# Fitting a minibinder to a strand and a helix of a reductase

A tryptophan on a loop is the most distinctive residue of this site on 3-oxoacyl-[acyl-carrier-protein] reductase, from the Terrabacteria group. The site also includes a strand and a helix, which a 69-residue minibinder meets with a strand and helix of its own. All structures and binding effects here are model predictions, and experiments might show otherwise.

Target sequence: MRKQEYGKIVNISSTSSWGNMGQANYSAAKTGVIGLTRTLAKENGAKNITVNAIAPGQIDTDMTRNIPENIKMMGIMLTPAGRMGNPSEVASVVSFLASDDSSFVNGECISVSGGFLMP

Starting binder: QSSVIVLQFPPFPSAEDVKGAEEIFEEAERALQRRAEENGLKIVSVEIIVERDGDDVRVRIRFHFEPAQ

A model of the two together, with the target as the first chain:
Amino acid sequence: MRKQEYGKIVNISSTSSWGNMGQANYSAAKTGVIGLTRTLAKENGAKNITVNAIAPGQIDTDMTRNIPENIKMMGIMLTPAGRMGNPSEVASVVSFLASDDSSFVNGECISVSGGFLMP
Amino acid sequence: QSSVIVLQFPPFPSAEDVKGAEEIFEEAERALQRRAEENGLKIVSVEIIVERDGDDVRVRIRFHFEPAQ
Repeated sequence: MRKQEYGKIVNISSTSSWGNMGQANYSAAKTGVIGLTRTLAKENGAKNITVNAIAPGQIDTDMTRNIPENIKMMGIMLTPAGRMGNPSEVASVVSFLASDDSSFVNGECISVSGGFLMP
Repeated sequence: QSSVIVLQFPPFPSAEDVKGAEEIFEEAERALQRRAEENGLKIVSVEIIVERDGDDVRVRIRFHFEPAQ
């Protein structure tokens, strides 16, 4: 940290929205992580550090597997892809943003959501 | 060289929030390990730091890489 740092920072937004249909909570968490990400990207741009974010939609985790089926179906209905995402689908984007393959991507937020809540 | 994954939690995160994040993080860690190996690198240390910014909780996981040889 005291020496010039090289690297990749990947912010992942709130986990409370990962299996829940909290539209306001999802939007607020996404907006917050975008603001933080852009600020950090500007502060670190000259240091060969990229800062990006991921906003996951409804992801099939142990938490969401325990949610009542009617609530899960409502989230799926709000998702144009017509399904929940897999954790591996989020992880692949994290790996891309954490690699040199994304070296000119900076200050961006990628929704990994199957189109969930695209207004 | 390092890569940092930051998990952003809402105020007062539940055990369920943490568990959901852990599952996604475990997949991301595996993907990072595979990519490191493909590039002739190995993970030599992992640091976990919990930060509070007002009511917000962030978990920073820093991965350090070195050549595999």

Initially, the binder's first strand pairs with target K8 to S14, and its I24 touches that tryptophan, target W18. Each trial mutates the binder, starting from the best design so far, and is judged against that design.

## The helix face and its neighboring strand

Trial 1. Binder A28 rests against target A91 and V94. Does A28W push predicted affinity up or down?

Result: Down. No reliable pose emerges, probably because tryptophan is too bulky to fit between the helices.

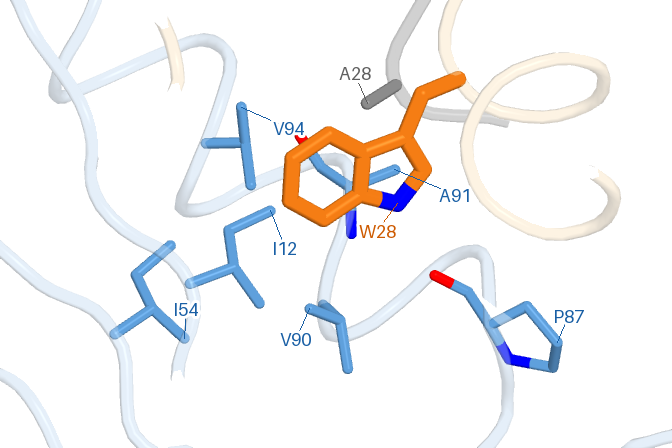
A28W is overlaid on the earlier pose near target A91 and V94, with the old side chain gray, the new one orange and target residues blue. The close-ups each come from a single predicted structure, whose polar contacts are dashed; the text counts only contacts that most of the models share.

Trial 2. Binder L7 contacts target I12, while binder L32 grazes target S95 and A98. Are L7Y and L32R tolerated together without loss of predicted affinity?

Result: No, much is lost, and the model cannot place the binder with confidence. Either a hydroxyl or a charge could be costly where leucine sat.

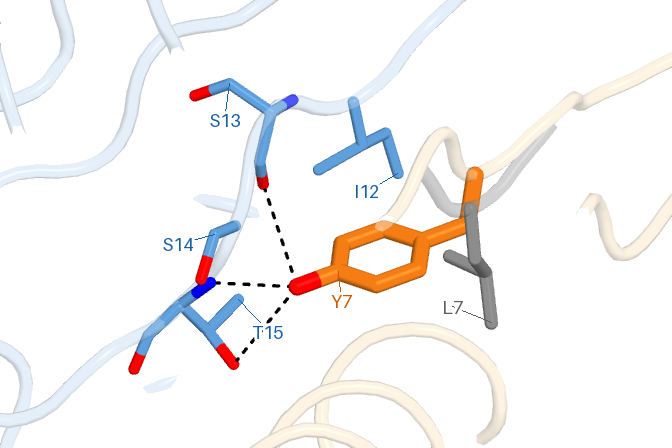
L7Y is shown with target I12, S13, S14 and T15.

Trial 3. Binder F9 brushes target T15. Binder R35 hydrogen-bonds to target S95, touches S99 and forms a salt bridge with D101. Do F9Y and R35Y make a weaker predicted binder?

Result: Yes, weaker, with an uncertain pose. Tyrosine cannot replace the salt bridge, though F9Y may contribute too.

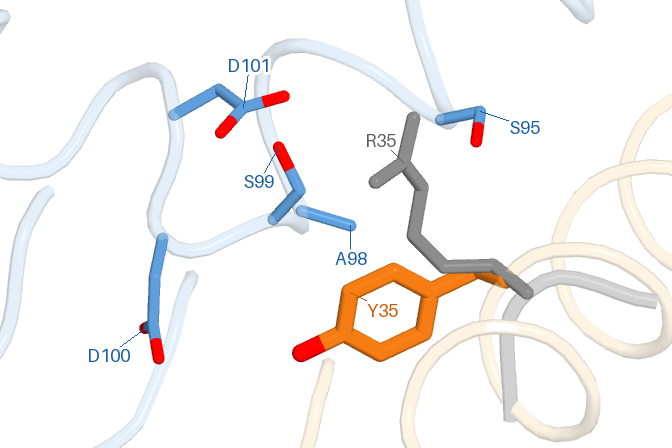
R35Y is shown with target S95, S99 and D101.

Trial 4. Binder I5 touches target I12 and V94, and binder I24 touches target W18, I59, T61, P87 and V90. For predicted binding, is I5F with I24L an upgrade or a downgrade?

Result: An upgrade, and both mutations are carried forward. F5 lies against target K8, V10, V94 and A98, while L24 keeps only W18 and V90. The strand pairing slides by two residues, so binder V6 now bonds with target K8 and V10 instead of V10 and I12. The ring may fill the space between the target's strand and helix better, but neither mutation is tested alone.

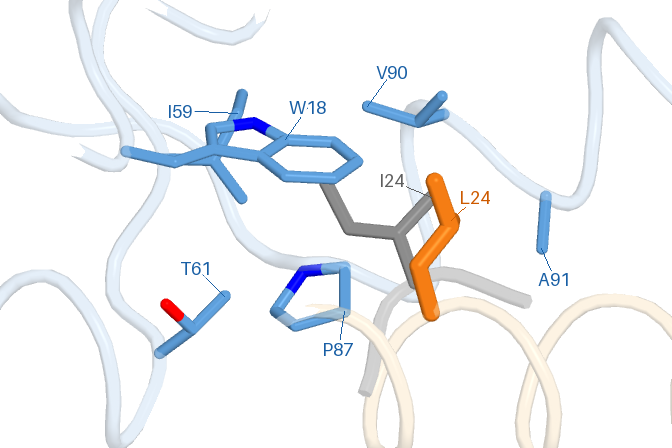
I24L is shown with target W18, I59, T61, P87 and V90.

Trial 5. Binder F5 occupies that space, and binder L7 touches target V10, I12 and V94. Do F5R and L7Q leave predicted binding increased, decreased or unchanged?

Result: Sharply decreased, with no dependable pose. Burying polar groups against this largely nonpolar patch probably sacrifices their hydration for little return.

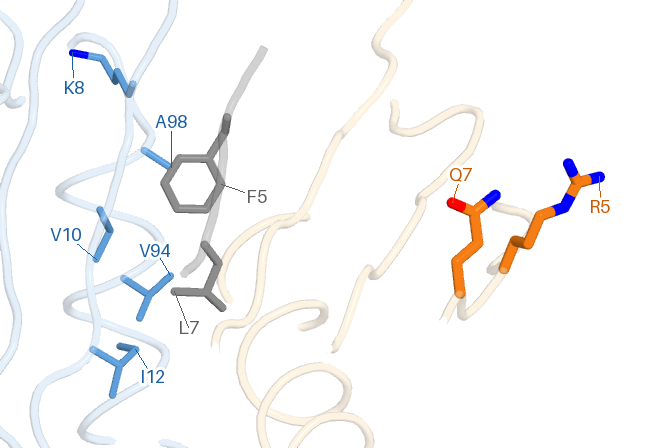
F5R and L7Q are overlaid on the earlier pose near target V10, I12, V94 and A98.

Trial 6. Binder V4 pairs its backbone with target Y6 and K8, and binder L24 contacts target W18 and V90. Which way do V4S and L24W move predicted affinity?

Result: Far down, and the docking becomes uncertain. Serine favors strands less than valine does, and tryptophan may crowd the interface. Either could be responsible.

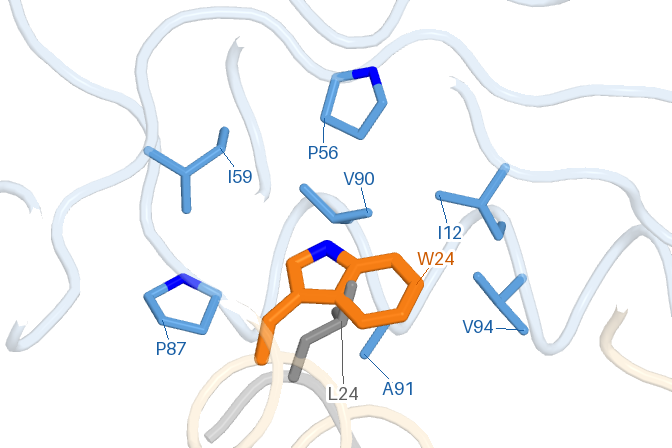
L24W is shown with target I59, P87, V90 and V94.

Trial 7. Binder E27 lies against target P87 and S88. Is E27D tolerated without loss of predicted affinity?

Result: No, the loss is large, and no convincing pose remains. Aspartate keeps the charge but offers less nonpolar surface to the proline and suits helices less well, which may explain the cost.

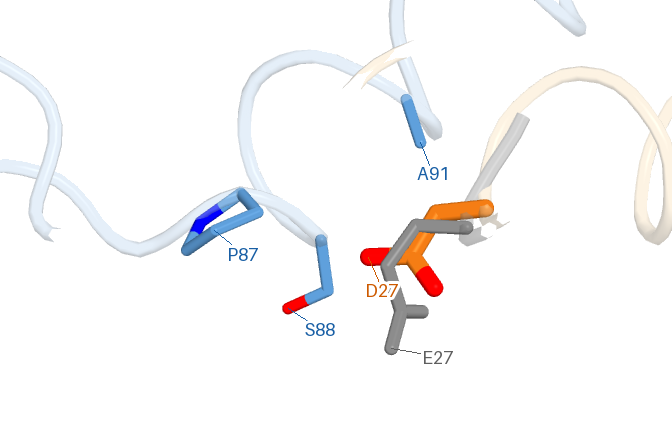
E27D is shown with target P87, S88 and A91.

## Strand pairing and the flanking contacts

Trial 8. Binder Q8 pairs with the backbone of target V10 and I12 and hydrogen-bonds to N11. Binder G20 just reaches target M63. Do Q8L and G20V weaken predicted binding?

Result: Yes, greatly, leaving no trustworthy pose. Leucine's side chain cannot hydrogen-bond, and valine may not fit where glycine approaches the target.

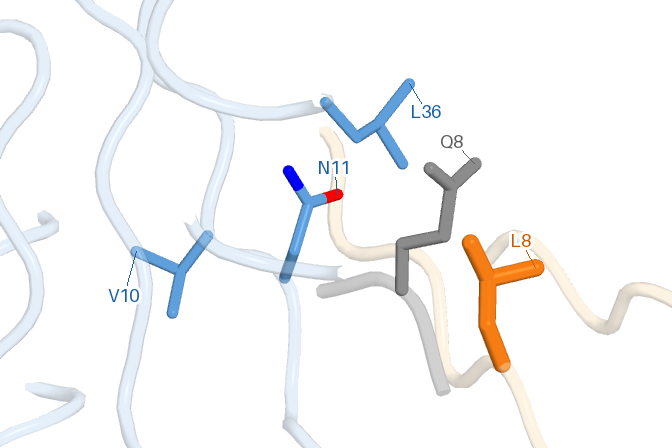
Q8L is overlaid on the earlier pose near target V10, N11 and L36.

Trial 9. Binder V6 pairs with target K8 and V10, and binder L32 touches target S95. Is V6R with L32A a predicted upgrade or downgrade?

Result: A steep downgrade, without a settled pose. Arginine removes a strand-favoring branched residue and brings positive charge near target K8. Alanine may also leave a gap in the packing.

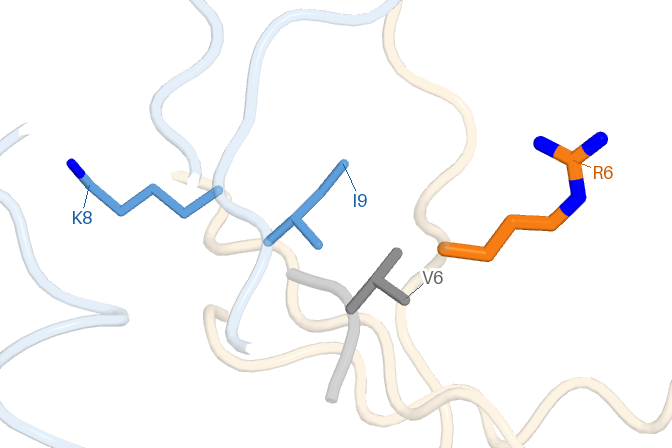
V6R is overlaid on the earlier pose near target K8 and I9.

Trial 10. Binder A31 sits against target A91. Is predicted binding increased, decreased or unchanged by A31F?

Result: Greatly decreased, and the binder has no clear placement. The helices probably approach too closely here to admit a ring.

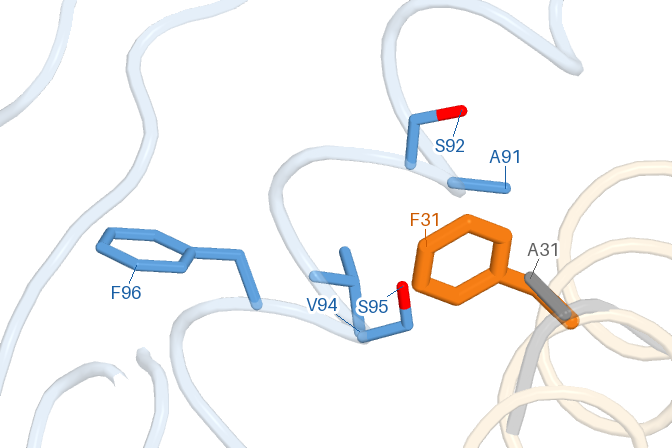
A31F is overlaid on the earlier pose near target A91, S92, V94 and S95.

Trial 11. Binder L7 contacts target V10, I12 and V94, and binder P10 contacts target I12, S13 and S14. Do L7F and P10M raise or lower predicted affinity?

Result: They lower it steeply, and the pose is unreliable. Both replacements are nonpolar, so shape may be the issue: a ring could crowd position 7, or the loop could need proline's rigidity.

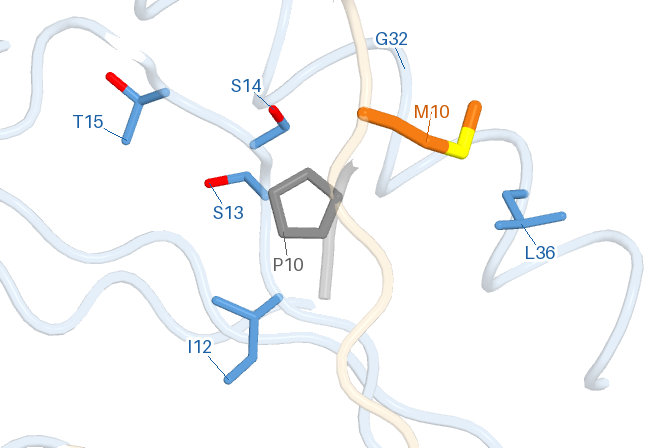
P10M is shown with target I12, S13, S14 and T15.

## Packing around the target helix

Trial 12. Binder A28 now only skims target A91 and V94. Is A28I tolerated without loss of predicted affinity?

Result: Yes, and it even improves, so I28 is kept. It packs against both residues, apparently filling room that alanine leaves empty without the bulk of the tryptophan tried in the earlier pose. Binder P10 and F12 gain contact with target W18, and binder L24 with target P87. Binder L7 loses target V94, and binder Q8 its hydrogen bond to target N11.

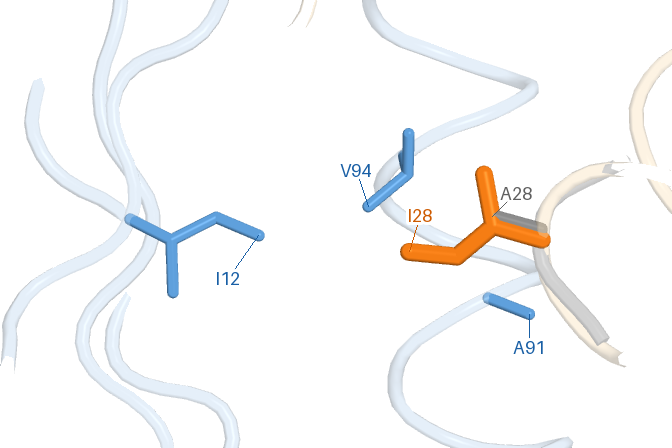
A28I is shown with target I12, A91 and V94.

Trial 13. Binder F5 contacts target K8, V10, V94 and A98, while binder F12 leans on target W18. Do F5Y and F12Y make a weaker predicted binder?

Result: Yes, much weaker, with no credible pose. Each mutation adds only a hydroxyl, so at least one position probably lacks room or a hydrogen-bond partner for it.

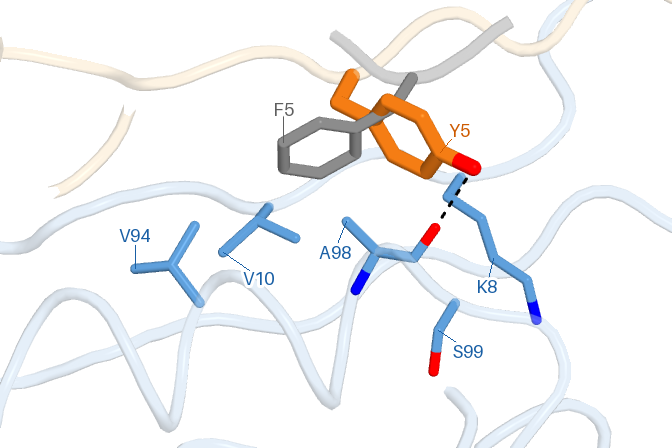
F5Y is shown with target K8, V10, V94 and A98.

Trial 14. Binder Q8 pairs with target V10 and I12. Binder R35 hydrogen-bonds to target S95, touches F96 and S99, and forms its salt bridge with D101. Is Q8R with R35M a predicted upgrade or downgrade?

Result: A major downgrade, and the pose is in doubt. Methionine has length but lacks arginine's charge and hydrogen-bond donors. As in trial 3, a second mutation prevents pinning the loss on position 35.

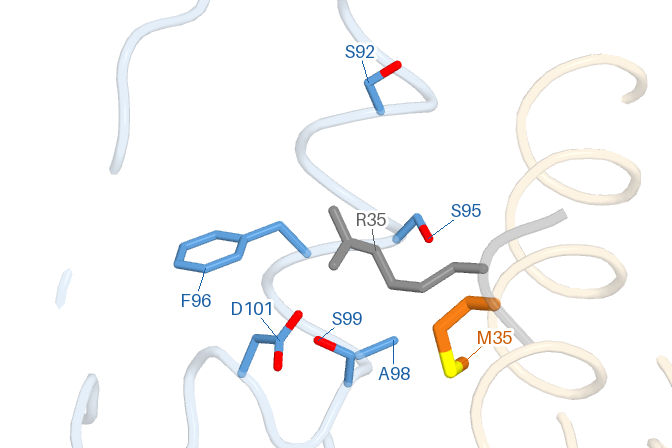
R35M is shown with target S95, F96, S99 and D101.

Trial 15. Binder A21 touches target W18, and binder E27 touches target P87 and S88. With A21V and E27L, is predicted binding increased, decreased or unchanged?

Result: Decreased. V21 still meets target W18, and L27 keeps P87 but loses S88. Binder Q8 gains contact with target I9 and regains its bond to N11. Glutamate's polar tip may suit the serine better, or valine may strain the binder's helix.

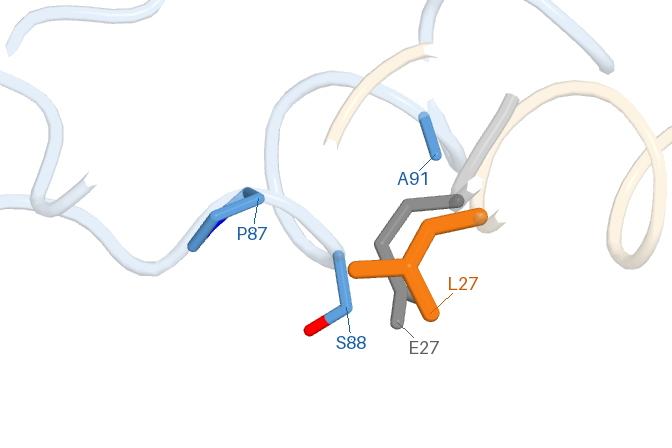
E27L is shown with target P87, S88 and A91.

## The paired strand and the polar rim

Trial 16. Binder Q8 pairs with target V10 and I12. Binder E23 touches target P87, forms a salt bridge with R65 and hydrogen-bonds to the backbone of D62, close to that residue's like charge. Do Q8N and E23D push predicted affinity up or down?

Result: Up, and both are carried forward. N8 keeps the pairing and also packs against and hydrogen-bonds to target N11. D23 trades target P87 for T61 while retaining the polar contacts and the nearby like charge. Binder G20 gains a backbone bond with target M63, and binder L7 regains target V94. Shorter side chains may let the partners settle closer, though the credit cannot be divided.

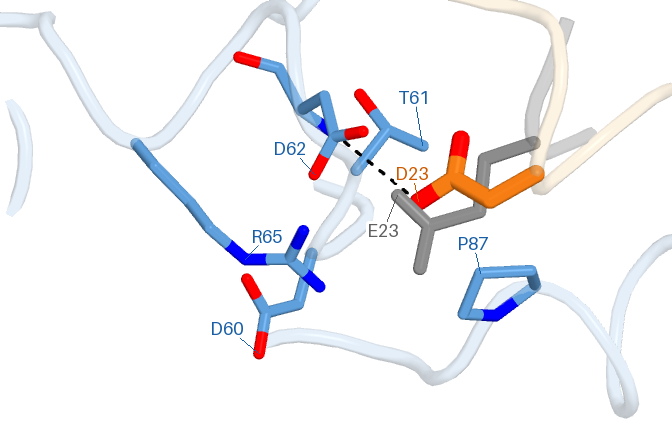
E23D is shown with target T61, D62, R65 and P87.

Trial 17. Binder V6 pairs with target K8 and V10, and binder A31 rests on target A91. Are V6L and A31P tolerated without loss of predicted affinity?

Result: No, it falls a long way. The pose shifts, L6 pairs only with target V10, and P31 hardly reaches target A91. Binder K19 gains target M63, but binder L7 loses target V94, and binder P10 and F12 lose target W18. Proline probably distorts the helix, and leucine may support the strand less well than valine.

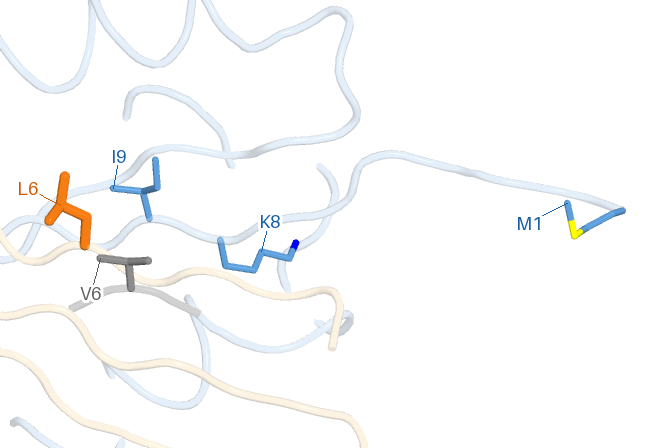
V6L is shown with target M1, K8 and I9.

## What this target wants from a binder

The best design comes from trial 16 and carries I5F, Q8N, E23D, I24L and A28I. Its interface is modelled with confidence, and its predicted binding is far better than that of the starting design.

Final binder: QSSVFVLNFPPFPSAEDVKGAEDLFEEIERALQRRAEENGLKIVSVEIIVERDGDDVRVRIRFHFEPAQ

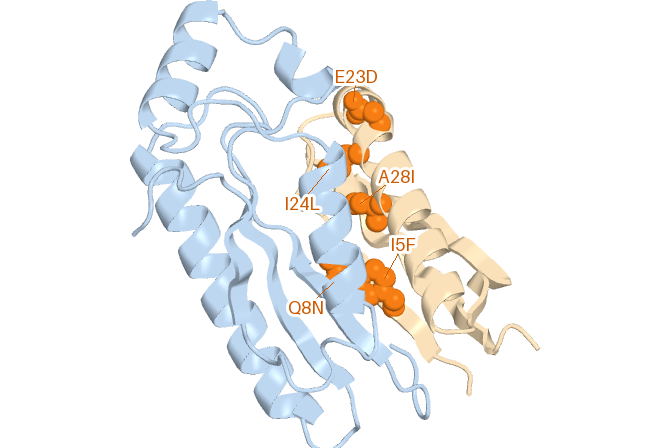
The final complex is shown with the target pale blue, the binder pale orange and the side chains that differ from the start as orange spheres.

The predictions favor a strand whose binder residues V4, V6 and N8 pair with target K8, V10 and I12, with the short amide of N8 meeting target N11. Binder F5 and L7 cover the nonpolar patch around target V10 and V94, while binder F9, P10 and F12 gather at target W18.

Along the binder's helix, they favor medium aliphatic side chains at 24 and 28, facing target P87, V90, A91 and V94, with leucine at 32 and small residues at 20 and 31. Charged residues line the edges: binder D23 by target R65, binder E27 by target P87 and S88, and binder R35 by target D101.

The clearest things to avoid are tryptophan at binder position 28, phenylalanine at 31 and aspartate at 27, each tested alone. Paired mutations also argue, less certainly, against polar groups at 5 and 7, proline within the helix, and giving up the strand's valines or R35.